# Tuning a nanobody against a bacterial glutaredoxin family protein

The target was a glutaredoxin family protein from Gammaproteobacteria. The site comprised its N-terminal strand, a second strand, nearby loops and one face of a helix.

Target sequence: MTRRVAKLYVTDDCSLCDIALDMLIRSKVMSGVVLTTVDVALDDDLFTTYGDLIPVLAYAGNTMNWPFTMTDIESFIAQSEKRS

Starting nanobody: EVQLVESGGGLVQPGGSLRLSCTASGMISNIDAMGWYRQAPGNQRELAATIFTLDLKVYADSVKGRFTISRDKNTVYLQMNSLKPEDTAVYYCHLIKIVTEDYADEYWGQGTQVTVSS

This is the structural model for those sequences.
């Protein structure tokens, strides 16, 4: 079943990425999307854009940088749905 | 399309172990995540464990330290140790395949029963 993707931009050896991933997969609002991970080290443009900001949540053309809370995730997904 | 074939379920006594496996076949390029969800009668399906790229792993709190997820190419394993009656459920294999930058396909197995009882 095809579903819209939310991306978490990550790198190797990133403890904050582990925390962010755990929060996202447990979030109720994420049940409507598919969470994926993207290693920014594999793309020079991504590394330049996000390397100092990781972990970064991207959805529907919008981004939200760490730190974020469960409430921030809910607001971000809802607001991004309206713009898409 | 992707097919998921699960195995390894069964009946065990409390404190026992089982190892689930799930193999993906078909159009299996661009797999982002594989994992296991479980559903006990009367409950909603819930996460047990998922493994992402870079071997990033997430476990439900109820299984941490007892379950270990691992992946070898297109096969995901769940080693379940120190099993408790509350682990009794149907375990579903779950797979995410990237289709485009913005869309992915989600796949579910048919489920394998795990029963922990004296």

All structures and binding effects described here were computed, not measured. Residues are numbered sequentially along each chain, not by an antibody scheme.

In the starting model, the nanobody's CDR3 ran alongside target residues Met1 to Lys7, while CDR1 touched target Thr36. CDR2 covered target Thr37, the loop around Asp12 and the helix bearing Leu21 and Ile25, where the nanobody's framework also made contact. Each mutant was built on and compared with the baseline, meaning the best design up to that point.

## The CDR3 strand and the CDR2 tip

The A104D form of the binder was predicted to grip the target far less tightly. Ala104 had paired its backbone with that of target Arg3 and rested against target Val34. The mutant could not be placed reliably, but a charged carboxylate probably suited this nonpolar contact poorly. Alanine stayed.

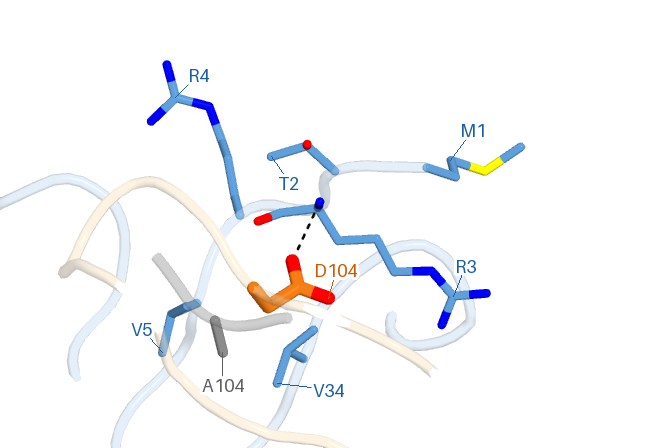
A104D is shown near target Arg3, Val5 and Val34, with the old side chain gray, the new one orange and target residues blue. Each close-up shows one of several predicted models, with close polar atoms joined by dashes; the discussion ignores those that don't recur across predictions.

Were L54Q and D102K adopted, the target was expected to be held more weakly. Leu54 had lain against target Thr11, Asp12 and Asp39, and Asp102 had shared a backbone hydrogen bond with target Val5. No dependable structure emerged to separate the more polar CDR2 tip from the charge reversal in CDR3, and both were dropped.

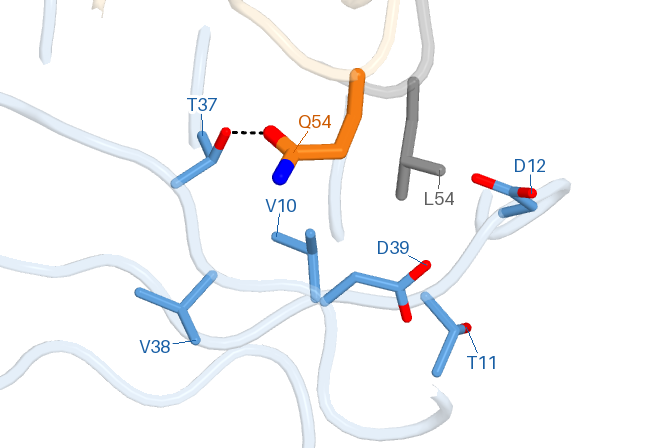
L54Q is shown with target Thr11, Asp12 and Asp39.

As a result of E101Q, predicted affinity toward the target was gained. Glu101 had formed a salt bridge with target Lys7, whereas Gln101 hydrogen-bonded to that lysine through its backbone. Elsewhere, binder Asp32 and Phe52 gained contacts with target Thr36, and binder Lys64 paired with target Asp22, although Phe52 left target Leu35. The neutral amide may have let the whole nanobody settle differently. E101Q entered the baseline.

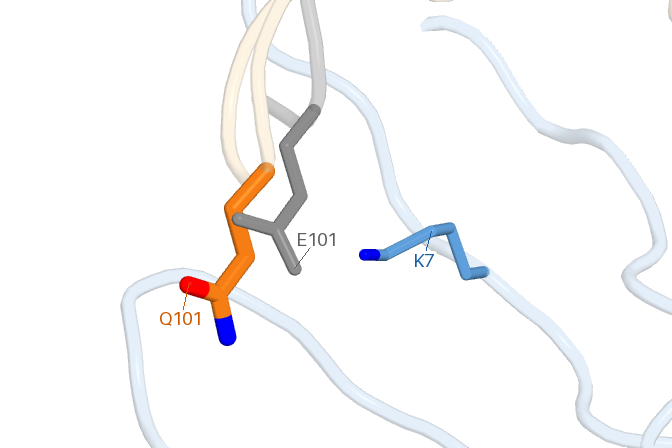
E101Q is shown beside target Lys7.

Binding was modelled for L54F with I96L, which together hurt it severely. Leu54 had covered target Thr11, Asp12 and Asp39, while Ile96 had touched target Val34. Both replacements were hydrophobic, so size or branching may have mattered, but there was no trustworthy model of the complex to inspect. Neither was kept.

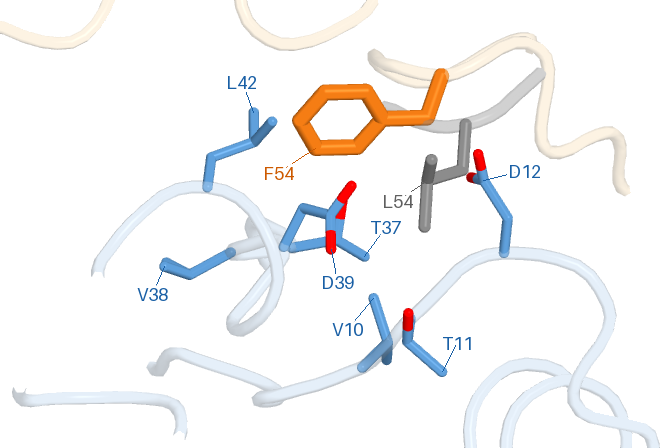
L54F is shown among target Thr11, Asp12, Asp39 and Leu42.

The E106L form was predicted to grip the target less tightly. Leucine preserved the backbone hydrogen bond to target Met1 but could not replace glutamate's salt bridge with target Arg3. Hydrogen bonds from the binder's backbone to target Thr36 and Thr37 also disappeared, suggesting that this charge pair helped position more than its own end of CDR3. Glu106 remained.

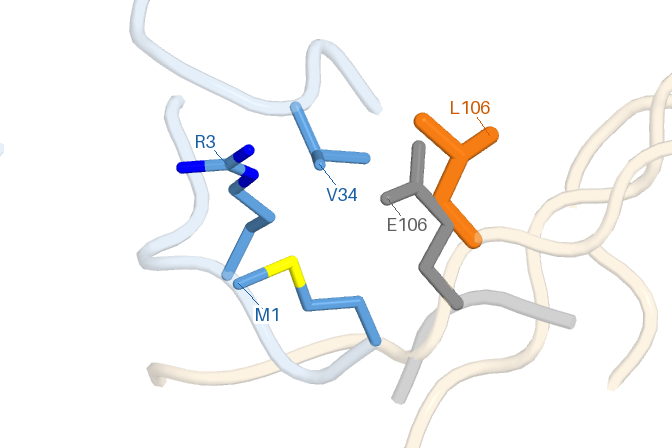
E106L is shown with target Met1, Arg3 and Val34.

## Around the target's Thr36 and Thr37

Were D32S and I98F adopted, the target was expected to be held about equally tightly. Ser32 retained the backbone hydrogen bond to target Thr36 and added one from its side chain. Phe98 extended isoleucine's contacts with target Lys7 and Thr36 to Val5 and Val38. However, the salt bridge from binder Lys64 to target Asp22 was lost. Broader contact brought no net benefit, and the baseline stood.

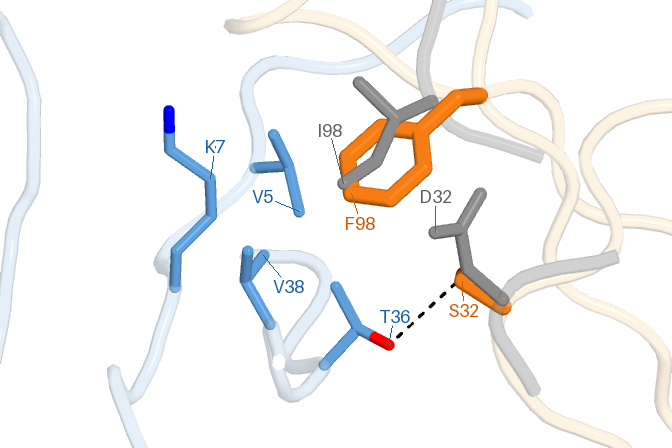
I98F and D32S are shown with target Val5, Lys7, Thr36 and Val38.

As a result of D32E and D105N, much predicted affinity was lost. Asn105 kept aspartate's hydrogen bond to target Thr2. The longer Glu32 gave up the backbone bond to target Thr36 and bonded to target Thr37, while binder Thr53 lost its own bonds to that residue. Competition for Thr37 was a plausible cause, though this pair could not isolate it. Both were discarded.

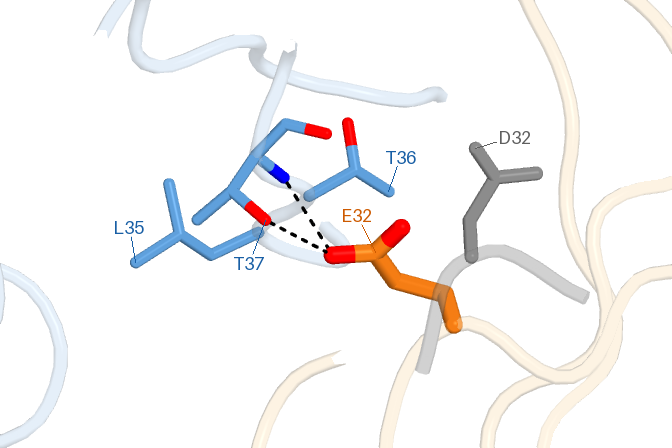
D32E is shown alongside target Leu35, Thr36 and Thr37.

Binding was computed for F52S, which hurt it greatly. The Phe52 ring had bridged Leu21 on the target's helix and Thr36 and Thr37 on its strand. The mutant's placement was uncertain, but a small polar serine would presumably have left that space unfilled. Phenylalanine was retained.

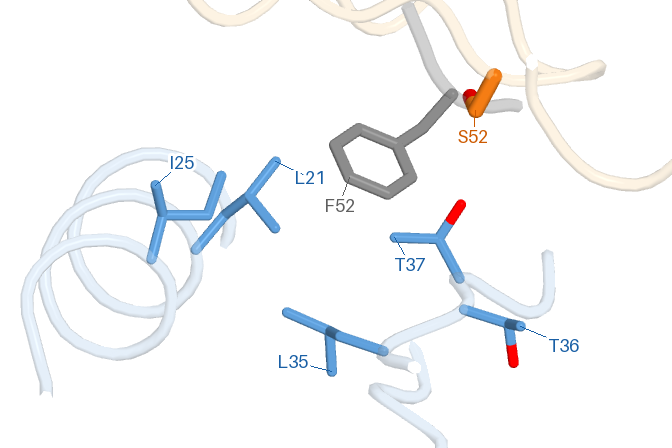
F52S is shown with target Leu21, Ile25, Thr36 and Thr37.

The T53F form was predicted to grip the target much less tightly. Thr53 had hydrogen-bonded to target Thr37 through both backbone and side chain. Phenylalanine lacks the hydroxyl and needs far more room, and either difference could explain why no convincing bound arrangement was found. The mutation was rejected.

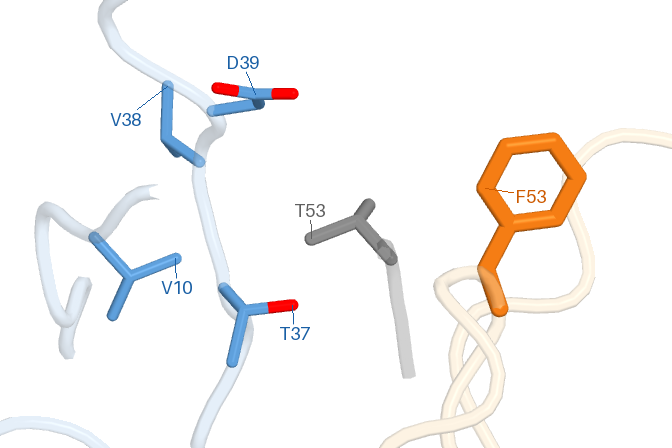
T53F is shown near target Val10, Thr37, Val38 and Asp39.

Were D32S adopted alone, the target was expected to be held more weakly. Serine bonded to target Thr36 through its hydroxyl, but this time the backbone bond was missing. Since D32S had been neutral alongside I98F, that larger ring may have offset a cost of the serine. Asp32 stayed.

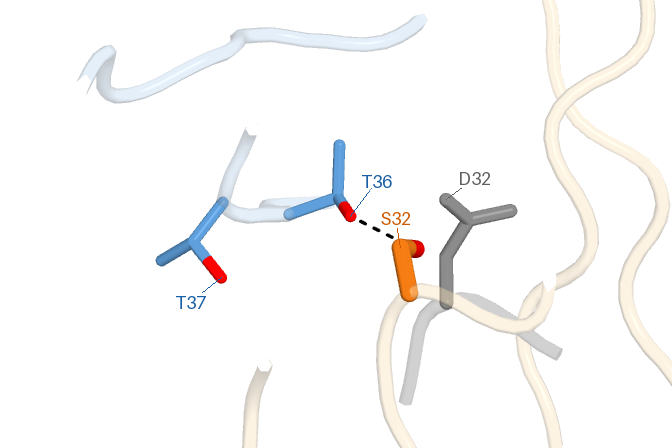
D32S is shown beside target Thr36 and Thr37.

As a result of T53P and E106H, computed affinity fell sharply. Proline has neither the backbone NH nor the hydroxyl that Thr53 could offer target Thr37, and histidine lacks the negative charge that paired Glu106 with target Arg3. Without a reliable structure the loss could not be divided between them, and neither was carried forward.

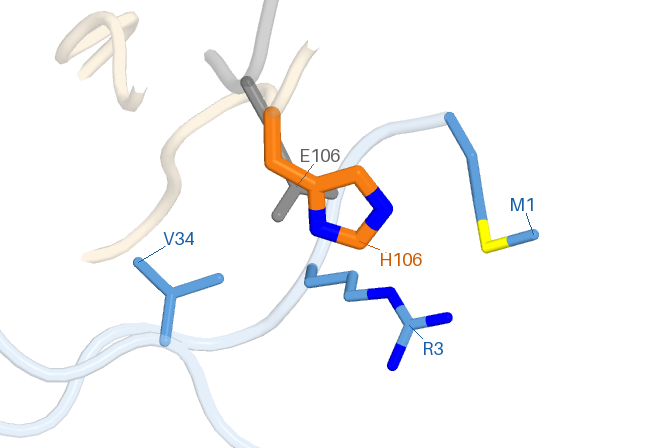
E106H is shown with target Met1, Arg3 and Val34.

## CDR2 between helix and strand

Binding was modelled for L56F with T100S, which together helped it. Leu56 had touched target Val10, Leu21 and Thr37. The phenyl ring kept the first two and reached Cys17 and Asp18 on the target's helix. Binder position 100 made no consistent contact before or after, so the ring was the likelier contributor, although it was not tested alone. Both mutations joined the baseline.

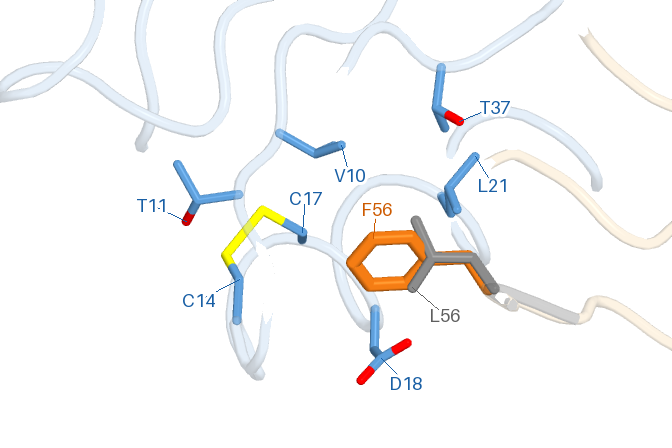
L56F is shown among target Val10, Cys17, Asp18 and Leu21.

The F52Y form of this baseline was predicted to grip the target far less tightly. The ring stayed against target Leu21 and Thr37 but exchanged Thr36 for Ile25. Binder Asp32 and Thr53 lost hydrogen bonds to the target's strand, though Asp32 found another, and binder Ile98 left target Lys7. In these surroundings, the added hydroxyl apparently shifted the fit. The baseline was unchanged.

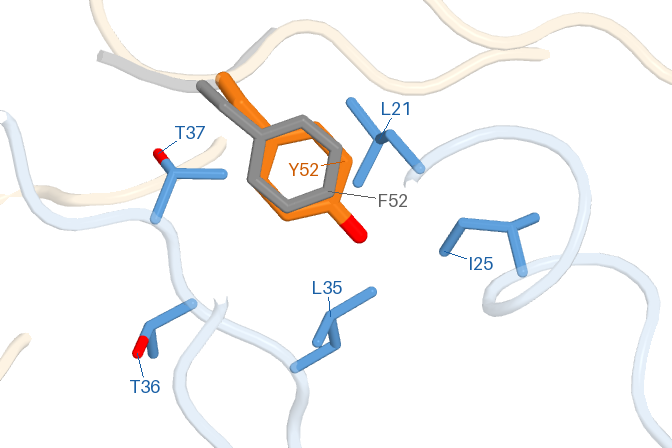
F52Y is shown with target Leu21, Ile25, Thr36 and Thr37.

Were T53I and Q101E adopted, the target was expected to be held more weakly. Ile53 lay against target Thr37, Val38 and Asp39 without threonine's hydrogen bonds, and Glu101 restored the salt bridge to target Lys7. One mutation removed a polar anchor and the other undid an earlier gain, so both may have contributed. Neither was kept.

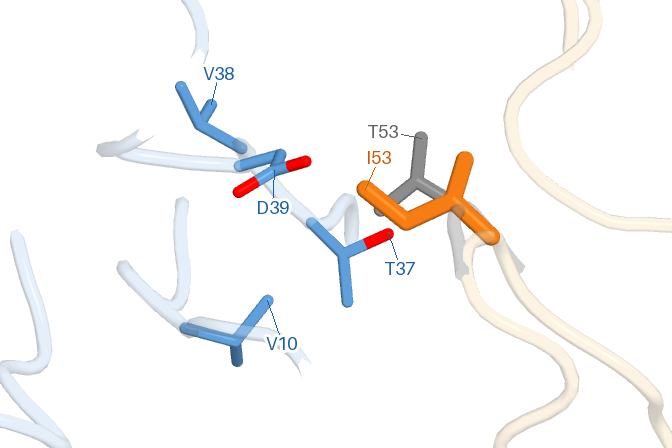
T53I is shown near target Val10, Thr37, Val38 and Asp39.

As a result of V58A, predicted affinity was gained. Valine and alanine both touched target Ile25, and nothing changed elsewhere, so the contacts did not explain the improvement. A smaller side chain may simply have sat more comfortably against the helix. V58A became part of the baseline.

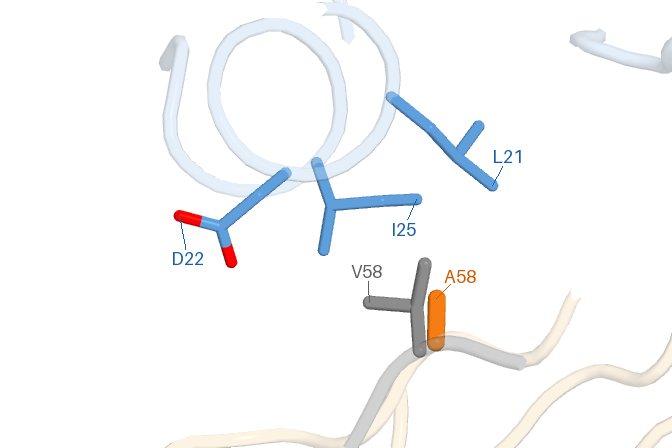
V58A is shown facing target Leu21, Asp22 and Ile25.

## The target's N-terminal strand

Binding was computed for Y103L, which neither helped nor hurt appreciably. Tyr103 had stretched across target Thr2, Arg3 and Arg4 and hydrogen-bonded to Arg4, whereas leucine reached only Thr2. The ring's contacts seemed dispensable, perhaps because neighbouring backbone bonds held this part of CDR3 in place. The baseline kept tyrosine.

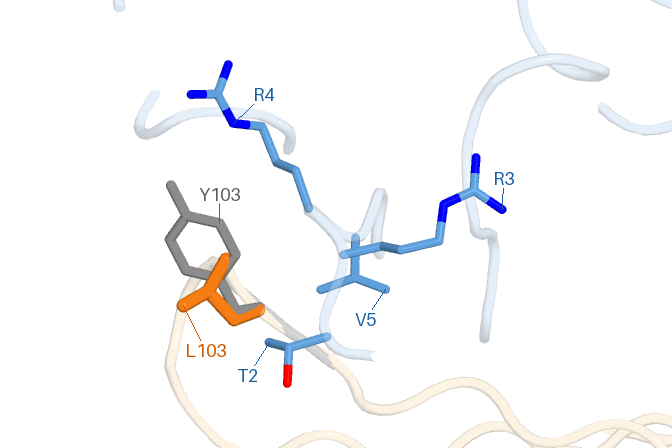
Y103L is shown along target Thr2, Arg3, Arg4 and Val5.

## CDR2 and neighbouring CDR1

The form carrying F52Y and F56M was predicted to grip the target more tightly. Tyr52 now preserved phenylalanine's contacts with target Leu21, Thr36 and Thr37. Met56 kept target Val10, Cys17 and Leu21, released Asp18 and picked up Thr37. Because tyrosine had fared badly beside Phe56, flexible methionine may have accommodated it where a rigid ring could not. F56M was never tested alone, so tyrosine's own contribution remained unknown. Both entered the baseline.

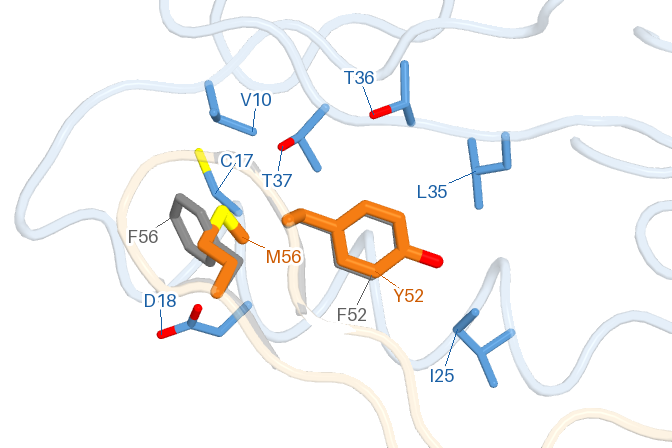
F56M and F52Y are shown with target Val10, Cys17, Thr36 and Thr37.

Were D32E adopted alone, the target was expected to be held far more weakly. Glu32 again bonded to target Thr37 and surrendered the backbone bond to Thr36, while binder Thr53 lost its backbone bond to target Thr37. Binder Tyr52 also traded target Thr36 for Ile25 and Leu35. One extra methylene thus appeared enough to disturb the network, and aspartate stayed.

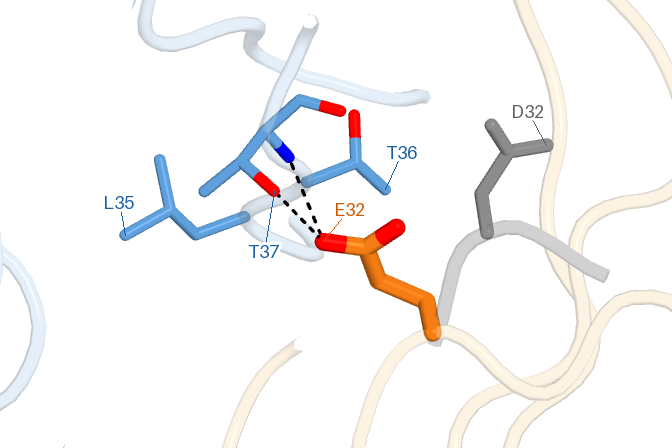
D32E is shown next to target Leu35, Thr36 and Thr37.

As a result of L54F alone, predicted affinity was lost. Phenylalanine retained leucine's contacts with target Thr11, Asp12 and Asp39 and added Val10, so no missing contact accounted for the result. A broad aromatic ring may have suited this largely polar patch less well. Leu54 was retained.

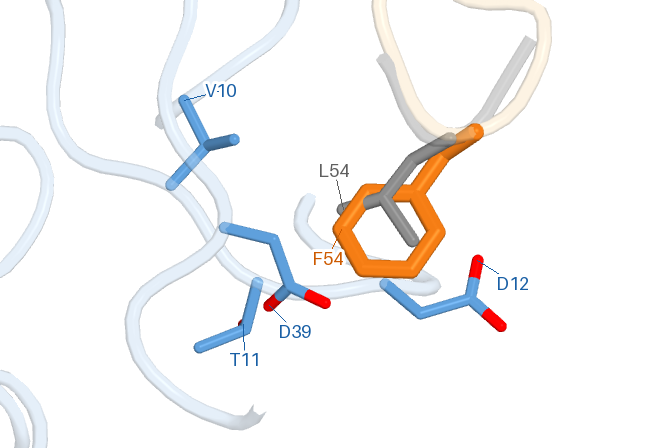
L54F is shown with target Val10, Thr11, Asp12 and Asp39.

## The whole interface

The best design carried F52Y, L56M, V58A, T100S and E101Q relative to the start. It was predicted to bind far better than the starting nanobody, and its interface was modelled with confidence.

Final nanobody: EVQLVESGGGLVQPGGSLRLSCTASGMISNIDAMGWYRQAPGNQRELAATIYTLDMKAYADSVKGRFTISRDKNTVYLQMNSLKPEDTAVYYCHLIKIVSQDYADEYWGQGTQVTVSS

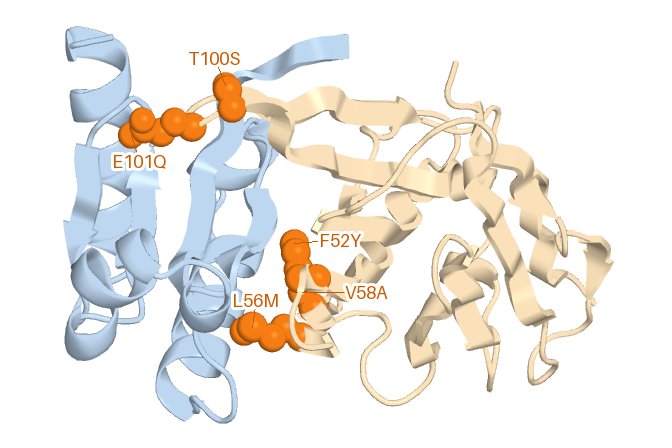
The final complex is shown with the target pale blue, the binder pale orange and the side chains that differ from the start as orange spheres.

Along the target's N-terminal strand, the predictions favored a CDR3 paired through the backbones of binder residues 102, 104 and 106. They preferred a small alanine at 104, a glutamate at 106 to meet target Arg3, and neutral glutamine over glutamate at 101. Position 103 tolerated leucine.

At target Thr36 and Thr37, they favored the short hydrogen-bonding residues Asp32 and Thr53 on the binder, with Leu54 covering the adjoining target loop. Toward the helix, they favored an aromatic ring at binder position 52, a hydrophobic residue at 56 long enough to reach target Cys17, and alanine at 58. Positions 52 and 56 were best chosen together, since tyrosine was accepted beside methionine but not beside phenylalanine.

The changes to avoid in the binder, by these predictions, were placing aspartate at 104, lengthening Asp32, replacing Thr53, shrinking 52 to serine, putting phenylalanine at 54 and removing the charge at 106. Overall, the models favored preserving the hydrogen bonds along both target strands while adjusting the hydrophobic fit against the helix.